User: The target is an XRE-family helix-turn-helix domain of a DNA-binding transcriptional regulator from Alkalibacterium.

Target sequence: MIGERLKSLRKTKQQTQEDVAKSIGVSRAAYSHFENNRNEPDIEIIKKLSDHFQVSTDYILGSDIPSWATQEDVIEIEKILDENAKMTFGGEELNEEEREDVRQVLRASLWRKLQKKKVRDTNE

Starting nanobody: QVQLQESGGGLVQAGGSLRLSCAASGSISGARSATWYRQAPGKQREWVATMIRDGTITYASSVEGRFTLSRDNAKNTVYLQMNSLKPEDTAVYYCNLFLSNVNYWGQGTQVTVSS

Folding the sequences together gives this model.
Amino acid sequence: MIGERLKSLRKTKQQTQEDVAKSIGVSRAAYSHFENNRNEPDIEIIKKLSDHFQVSTDYILGSDIPSWATQEDVIEIEKILDENAKMTFGGEELNEEEREDVRQVLRASLWRKLQKKKVRDTNE
Amino acid sequence: QVQLQESGGGLVQAGGSLRLSCAASGSISGARSATWYRQAPGKQREWVATMIRDGTITYASSVEGRFTLSRDNAKNTVYLQMNSLKPEDTAVYYCNLFLSNVNYWGQGTQVTVSS
């Protein structure tokens, strides 16, 4: 679950629970509950944990890269994301946070699409 | 691709100060976090300080009150002001930027604090 992953990330960096809690703006007790799976962090906290631990939100959630994915699949997905780096809405460019939110949804959709294609190709 | 170059290291007596710079080849305004690490010979790499996107800065207890992390987006540079230096601060200091889900690392700058 997410708690074990948080604990592993923290220990790898030799940080205390207080260090992480301060960074994400919660009490040490609240953070401890995330590590022990007594409470689940909301999306805002997950984004701050991602920033603090320097990993994707998908890694924290345990869905960063599908187990069936090849290295070539990863390169292709990231190339598509890079080619669509500029994003506008209503005539305004998205800010960095808005772009990252859109990228995470798009990345998940592209992985699902690729999975369906691979199943279809195998059955043909 | 963003390249990082640390500078400002050197030899200093205990109690002295140094300011480390981490210059990036591209914009740092979109960085999700900026982090300093250090590594002494024969030891594991040690976390020093992190600034996340909202500007919140967190320090390791061994440096809190003595070190100050800052950044200058116009110069694409992250700084570590190191005051009241101790011999145990001797290490190679590494800058890291977390940007577009990629970790970029510098080559490191040596800091040596003599007693």

Where is the site?

Expert: It spans helical target residues, including Asp19, Ser23, Lys48, Asp51 and His52, and loop residues such as Gln14, Gln54 and Val55. Numbering is sequential along each chain, without an antibody scheme, and every mutation is in the nanobody. All structures and binding effects here are computed, not measured.

User: What does the first trial, Gly30Lys + Phe98Asn, do?

Expert: Predicted affinity is far lower, and the pose becomes uncertain. Gly30 in CDR1 has no stable contact, but Phe98 in CDR3 rests against target Gln54 and Val55. Losing that ring may matter, though the two mutations cannot be separated.

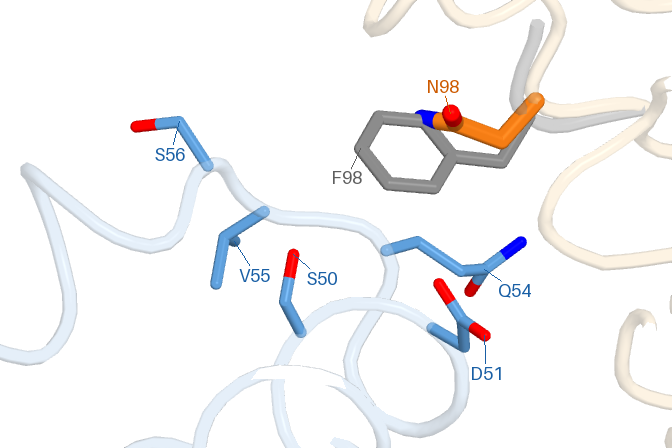
Phe98Asn near target Gln54 and Val55, with the old side chain gray, the new one orange and target residues blue. Only one of the repeated predictions is pictured each time, with dashes for its possible hydrogen bonds; the text follows the consensus of the predictions, so the two can differ.

User: And Asn103Thr?

Expert: It is expected to reduce affinity. Asn103 in CDR3 hydrogen-bonds to the backbone of target Gln54, while threonine only grazes that residue, perhaps because its polar group has less reach.

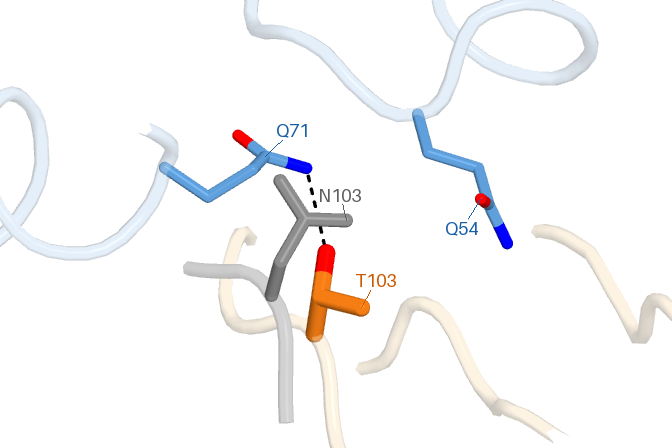
Asn103Thr with target Gln54 and Gln71.

User: What about Gly30Tyr + Thr50Arg?

Expert: The pair is computed to be strongly unfavorable, with no reliable pose. Thr50 in CDR2 just brushes target His52, so a long, charged arginine may not fit there. The tyrosine replacing Gly30 could also contribute.

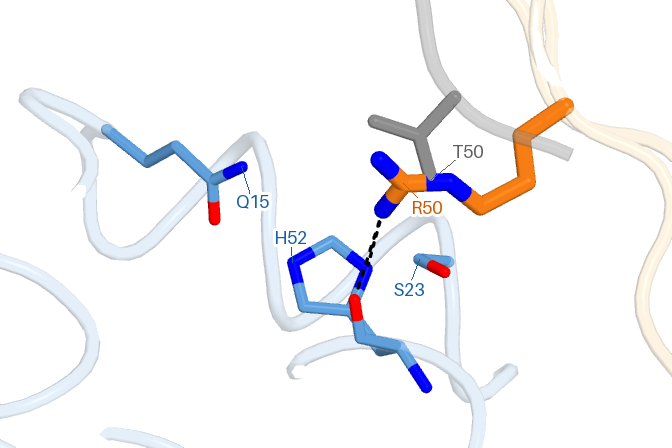
Thr50Arg with target Gln15, Ser23 and His52.

User: How does Ser33Met + Phe98Ile fare?

Expert: The modelled interface deteriorates sharply, and the binder's placement is doubtful. Methionine cannot reproduce the hydroxyl of CDR1's Ser33, which hydrogen-bonds to the backbone of target Asp51. Isoleucine keeps position 98 nonpolar but lacks the flat ring lying against target Gln54 and Val55. Either could be responsible.

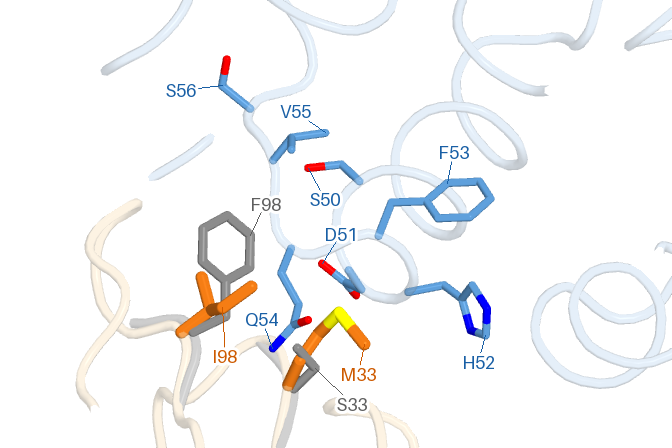
Ser33Met + Phe98Ile with target Asp51, Gln54 and Val55.

User: And Ile52Thr + Thr58Asn?

Expert: This is predicted to be highly deleterious, leaving no trustworthy pose. In CDR2, Ile52 nestles against target Lys48, Asp51 and His52, and Thr58 against target Asp19. A smaller side chain at 52 may underfill its space, but this trial does not isolate it.

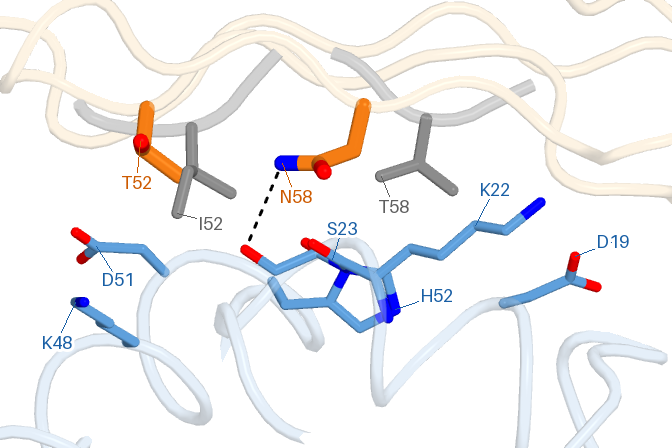
Ile52Thr + Thr58Asn with target Asp19, Lys48, Asp51 and His52.

User: What happens with Ile52His?

Expert: Predicted affinity is higher, making this the best design so far. Histidine still lies against target Lys48 and Asp51, and adds hydrogen bonds to Asp51 and the backbone of target Ser23. A ring with two polar nitrogens plausibly suits these surroundings better than a hydrocarbon.

The pose shifts too. Framework Gln44 meets target Gln14, and framework Trp47 gains target Lys22 and Ser23. Meanwhile, binder Arg32 loses its bonds to target Ser50 and Asp51, and binder Thr35 its bond to target Gln54.

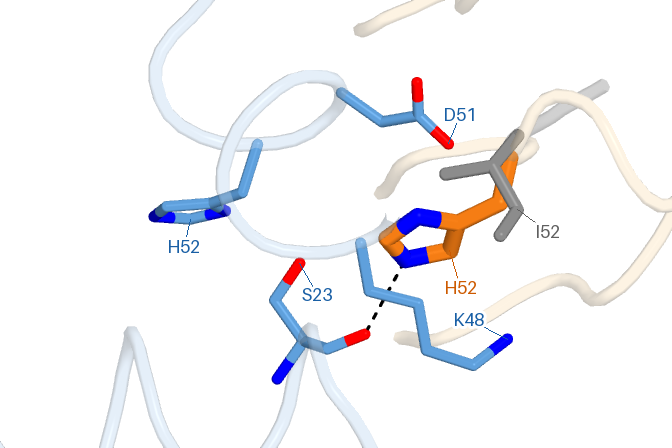
Ile52His with target Ser23, Lys48, Asp51 and His52.

User: Building on that, what does Ser33Ala + Arg53Tyr do?

Expert: The modelled interface deteriorates. Alanine still touches target Asp51 but loses the hydrogen bond to its backbone. Tyrosine, in CDR2, leans on target Lys47 and Lys48, giving up arginine's salt bridge to Asp51 and hydrogen bond to target Ser50. In the shifted pose binder Arg32 pairs with Asp51 again, apparently without making up the difference.

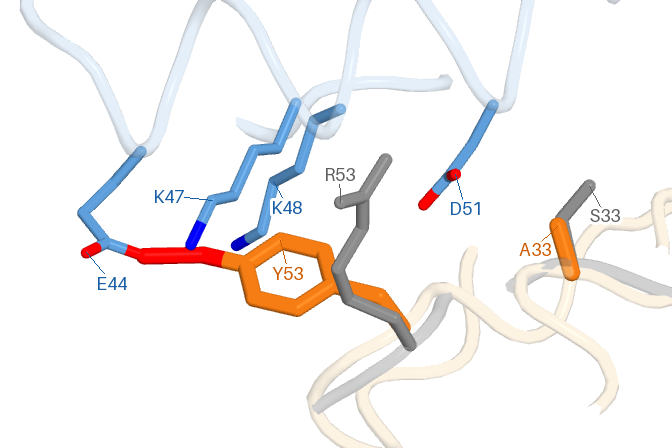
Ser33Ala + Arg53Tyr with target Lys47, Lys48 and Asp51.

User: And Asn103Gln?

Expert: It is computed to be unfavorable. The longer amide keeps the hydrogen bond to the backbone of target Gln54 and adds packing there, so local contacts do not explain the result. Binder Val102 does lose touch with target Glu97, which might contribute.

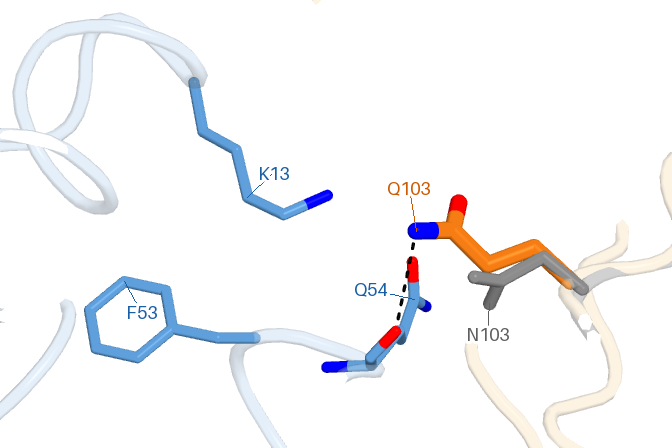
Asn103Gln with target Lys13, Phe53 and Gln54.

User: What about Thr56Pro + Tyr59Glu?

Expert: Predicted affinity is much lower, and the pose is unresolved. These CDR2 residues only skim the target, Thr56 at Lys48 and Tyr59 at Lys22, so lost contacts explain little. Proline might distort the loop, or losing the tyrosine might weaken its support.

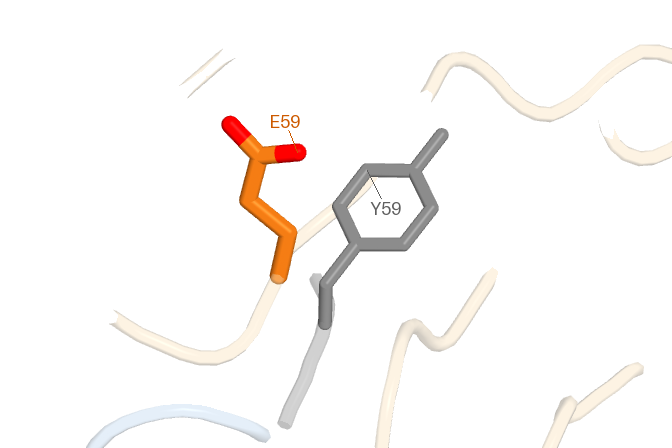
Tyr59Glu, with no target residue close enough to be drawn.

User: How does Arg53Asp fare?

Expert: It is expected to reduce affinity greatly, and no dependable pose emerges. Arg53 forms a salt bridge with target Asp51, hydrogen-bonds to target Ser50 and lies against target Lys47. Aspartate would put a negative charge beside Asp51, probably turning attraction into repulsion.

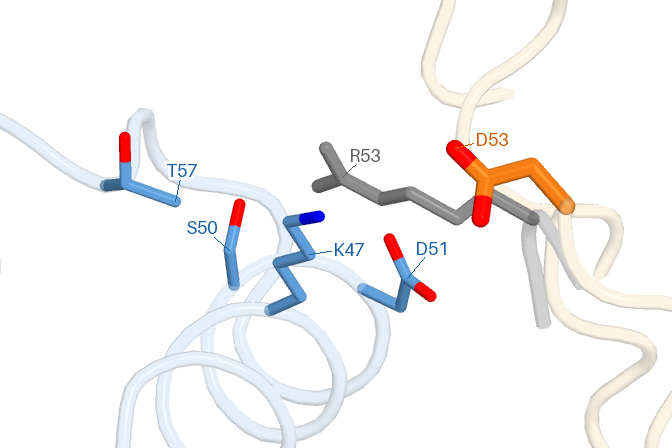
Arg53Asp with target Lys47, Ser50 and Asp51.

User: And Tyr104Trp?

Expert: That is predicted to be deleterious. Tyr104 in CDR3 lightly touches target Glu97, whereas tryptophan finds no lasting partner, and binder Val102 also loses Glu97. The larger ring may unsettle this edge of the interface.

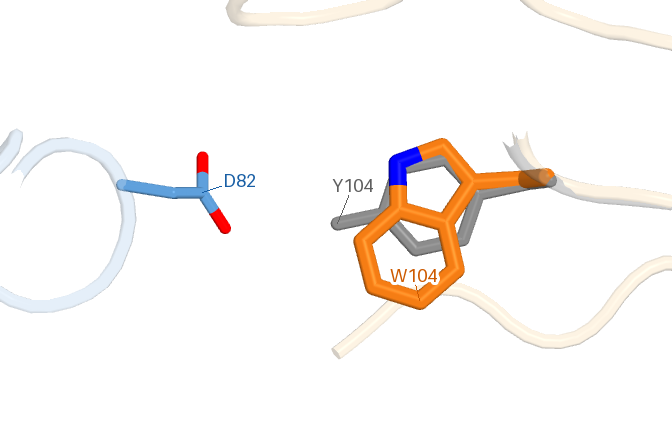
Tyr104Trp with target Asp82.

User: What does His52Thr do?

Expert: The modelled interface deteriorates markedly. Threonine touches target Asp51 and His52 but lacks histidine's hydrogen bonds to target Asp51 and Ser23, and its packing against target Lys48. The pose shifts, restoring the early bonds of binder Arg32 and Thr35 while the framework loses contacts with target Gln14 and Lys22. Polarity alone seems insufficient here without histidine's size and reach.

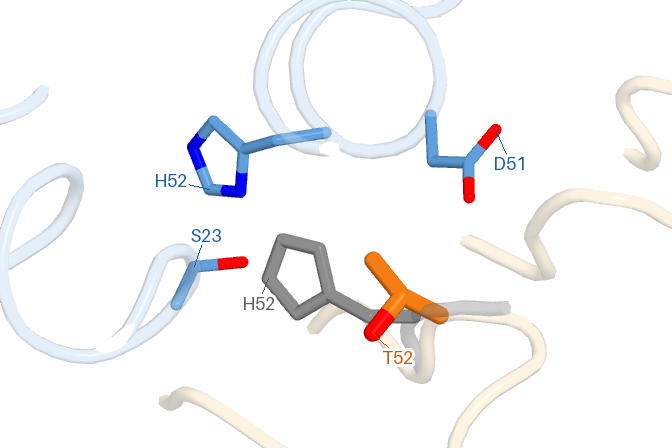
His52Thr with target Ser23, Asp51 and His52.

User: What about Asn96Ser?

Expert: It is expected to enhance affinity, and joins Ile52His in the best design so far. At this CDR3 position, both asparagine and serine hydrogen-bond to target Gln54. The smaller side chain may fit more easily, but the contacts reveal no reason for the gain.

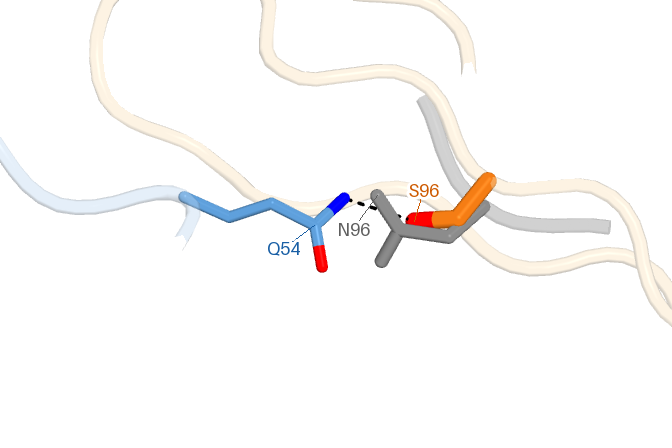
Asn96Ser with target Gln54.

User: And Leu97Val?

Expert: It is predicted to be neutral and is not kept. Either side chain makes only glancing contact with target Gln54, consistent with a minor role for this CDR3 position. An added hydrogen bond from binder His52 to target Ser23 brings no clear benefit.

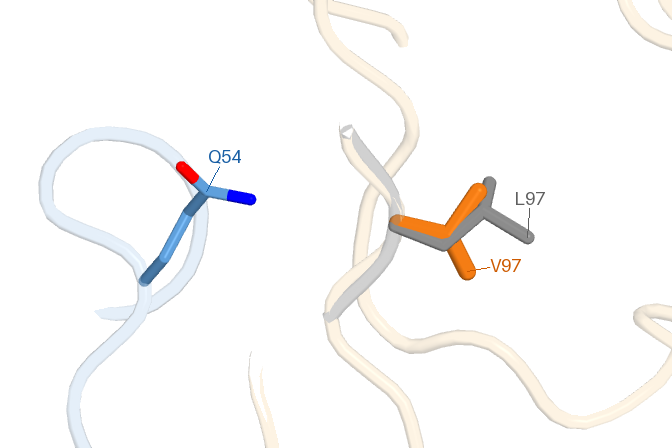
Leu97Val with target Gln54.

User: How does Asp54Ile fare?

Expert: It is computed to be very unfavorable, with the binding mode in doubt. Asp54 in CDR2 forms a salt bridge with target Lys48. Isoleucine has no charge to offer the lysine, and its branched shape may also strain the loop.

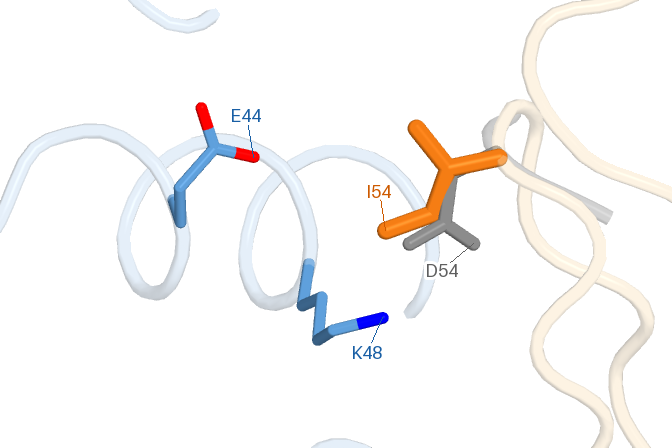
Asp54Ile with target Glu44 and Lys48.

User: What about Thr50Lys?

Expert: Predicted affinity is far lower, with no convincing pose. Thr50 makes only faint contact with target Ser23 and His52, so there is little direct interaction to lose. More likely a long, positive side chain is poorly accommodated, which also fits the earlier pair containing arginine here.

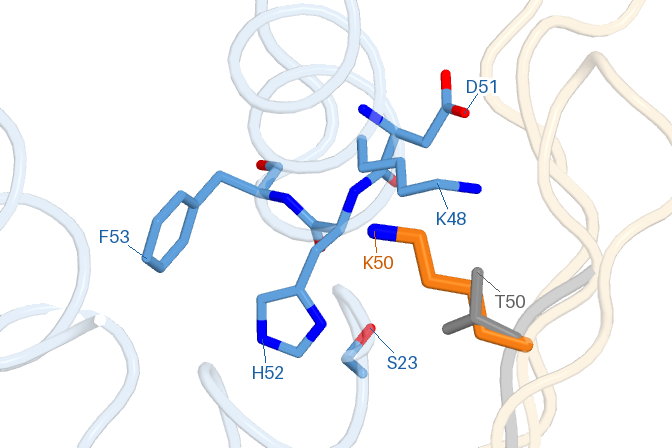
Thr50Lys with target Ser23, Lys48 and His52.

User: And Tyr104Gly?

Expert: The modelled interface deteriorates, although neither residue has a stable target contact in this design. Hydrogen bonds to target Gln54 rearrange: framework Tyr37 loses one, while binder Ser33 and the backbone of binder Ser96 each gain one. The effect looks indirect, perhaps because tyrosine helps hold CDR3 in shape.

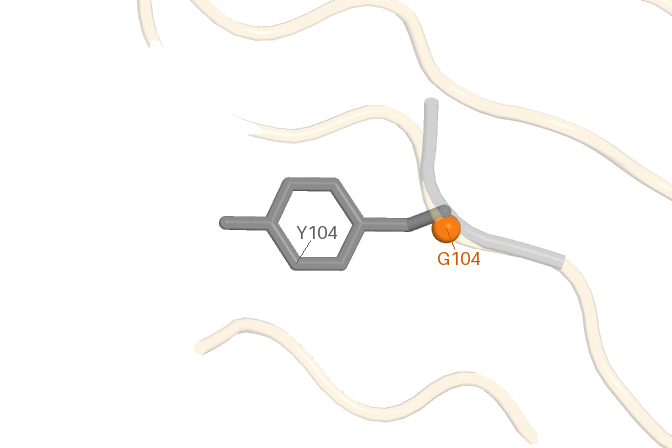
Tyr104Gly, with no target residue near enough to be drawn.

User: What does Arg32Phe + Asn103Thr do?

Expert: The pair is predicted to be beneficial, and both mutations enter the best design so far. Arg32 in CDR1 now only grazes target Asp51, and phenylalanine has no persistent contact. Threonine keeps the packing against target Gln54 but drops the backbone hydrogen bond.

Elsewhere, binder Thr56 gains target Lys48 and binder Asn101 gains target Ser56. Binder Ser33 and Tyr37 lose hydrogen bonds, and Arg53 leaves target Lys47. These exchanges do not clearly explain the gain. Asn103Thr alone is computed to be unfavorable in the starting design, but the background differs, so neither mutation can take the credit.

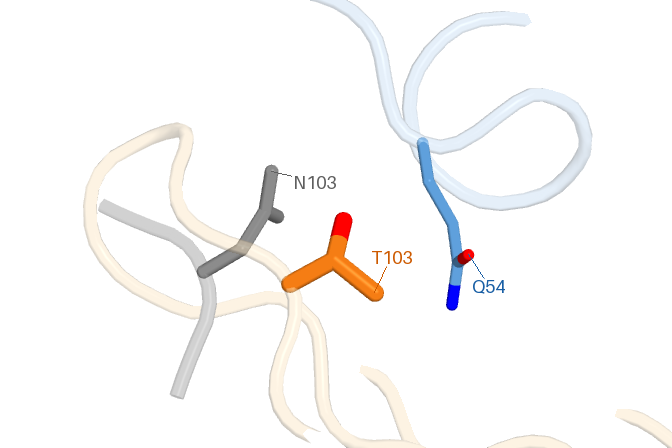
Asn103Thr with target Gln54.

User: And Arg53Gly?

Expert: Predicted affinity is lower. Glycine keeps the main-chain hydrogen bond to target Asp51 but loses the salt bridge and packing there, along with the hydrogen bond to target Ser50. Binder Val102 also parts from target Glu97. Arginine's side chain therefore appears to contribute in its own right.

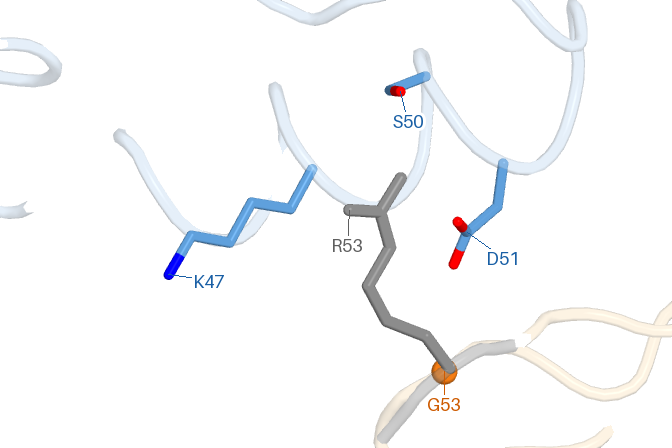
Arg53Gly with target Lys47, Ser50 and Asp51.

User: Which design is best overall?

Expert: The one carrying Arg32Phe + Ile52His + Asn96Ser + Asn103Thr. Its modelled interface is confident, and its predicted affinity is far higher than that of the starting nanobody.

Final sequence: QVQLQESGGGLVQAGGSLRLSCAASGSISGAFSATWYRQAPGKQREWVATMHRDGTITYASSVEGRFTLSRDNAKNTVYLQMNSLKPEDTAVYYCSLFLSNVTYWGQGTQVTVSS

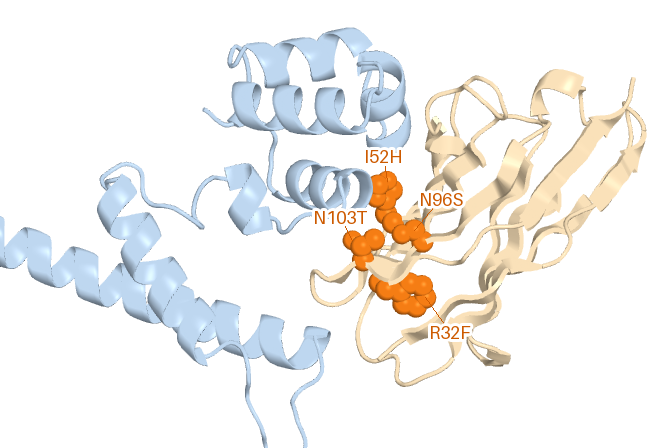
The whole final complex, with the target pale blue, the binder pale orange and side chains that differ from the start as orange spheres.

User: What does this target want from a binder?

Expert: The predictions favor a CDR2 with matched polar chemistry: histidine at 52 bridging target Ser23 and Asp51, arginine at 53 for target Asp51 and Ser50, and aspartate at 54 for target Lys48.

In CDR3 they favor a small hydrogen-bonding serine at 96 for target Gln54, and tyrosine at 104, which ends up hydrogen-bonded to target Glu97. Keeping Phe98 against target Gln54 and Val55, and a small residue at 33 beside target Asp51, looks prudent, though both are only changed in pairs. Framework Gln44, Trp47 and Glu64 extend the interface to target Gln14, Asp19, Lys22 and Ser23. Phe32 and Thr103 are supported only together.

The predictions argue against long, positive side chains at 50, threonine at 52, and removing or reversing the charge at 53. They also disfavor a hydrophobic replacement for Asp54, glutamine at 103, and tryptophan or glycine at 104.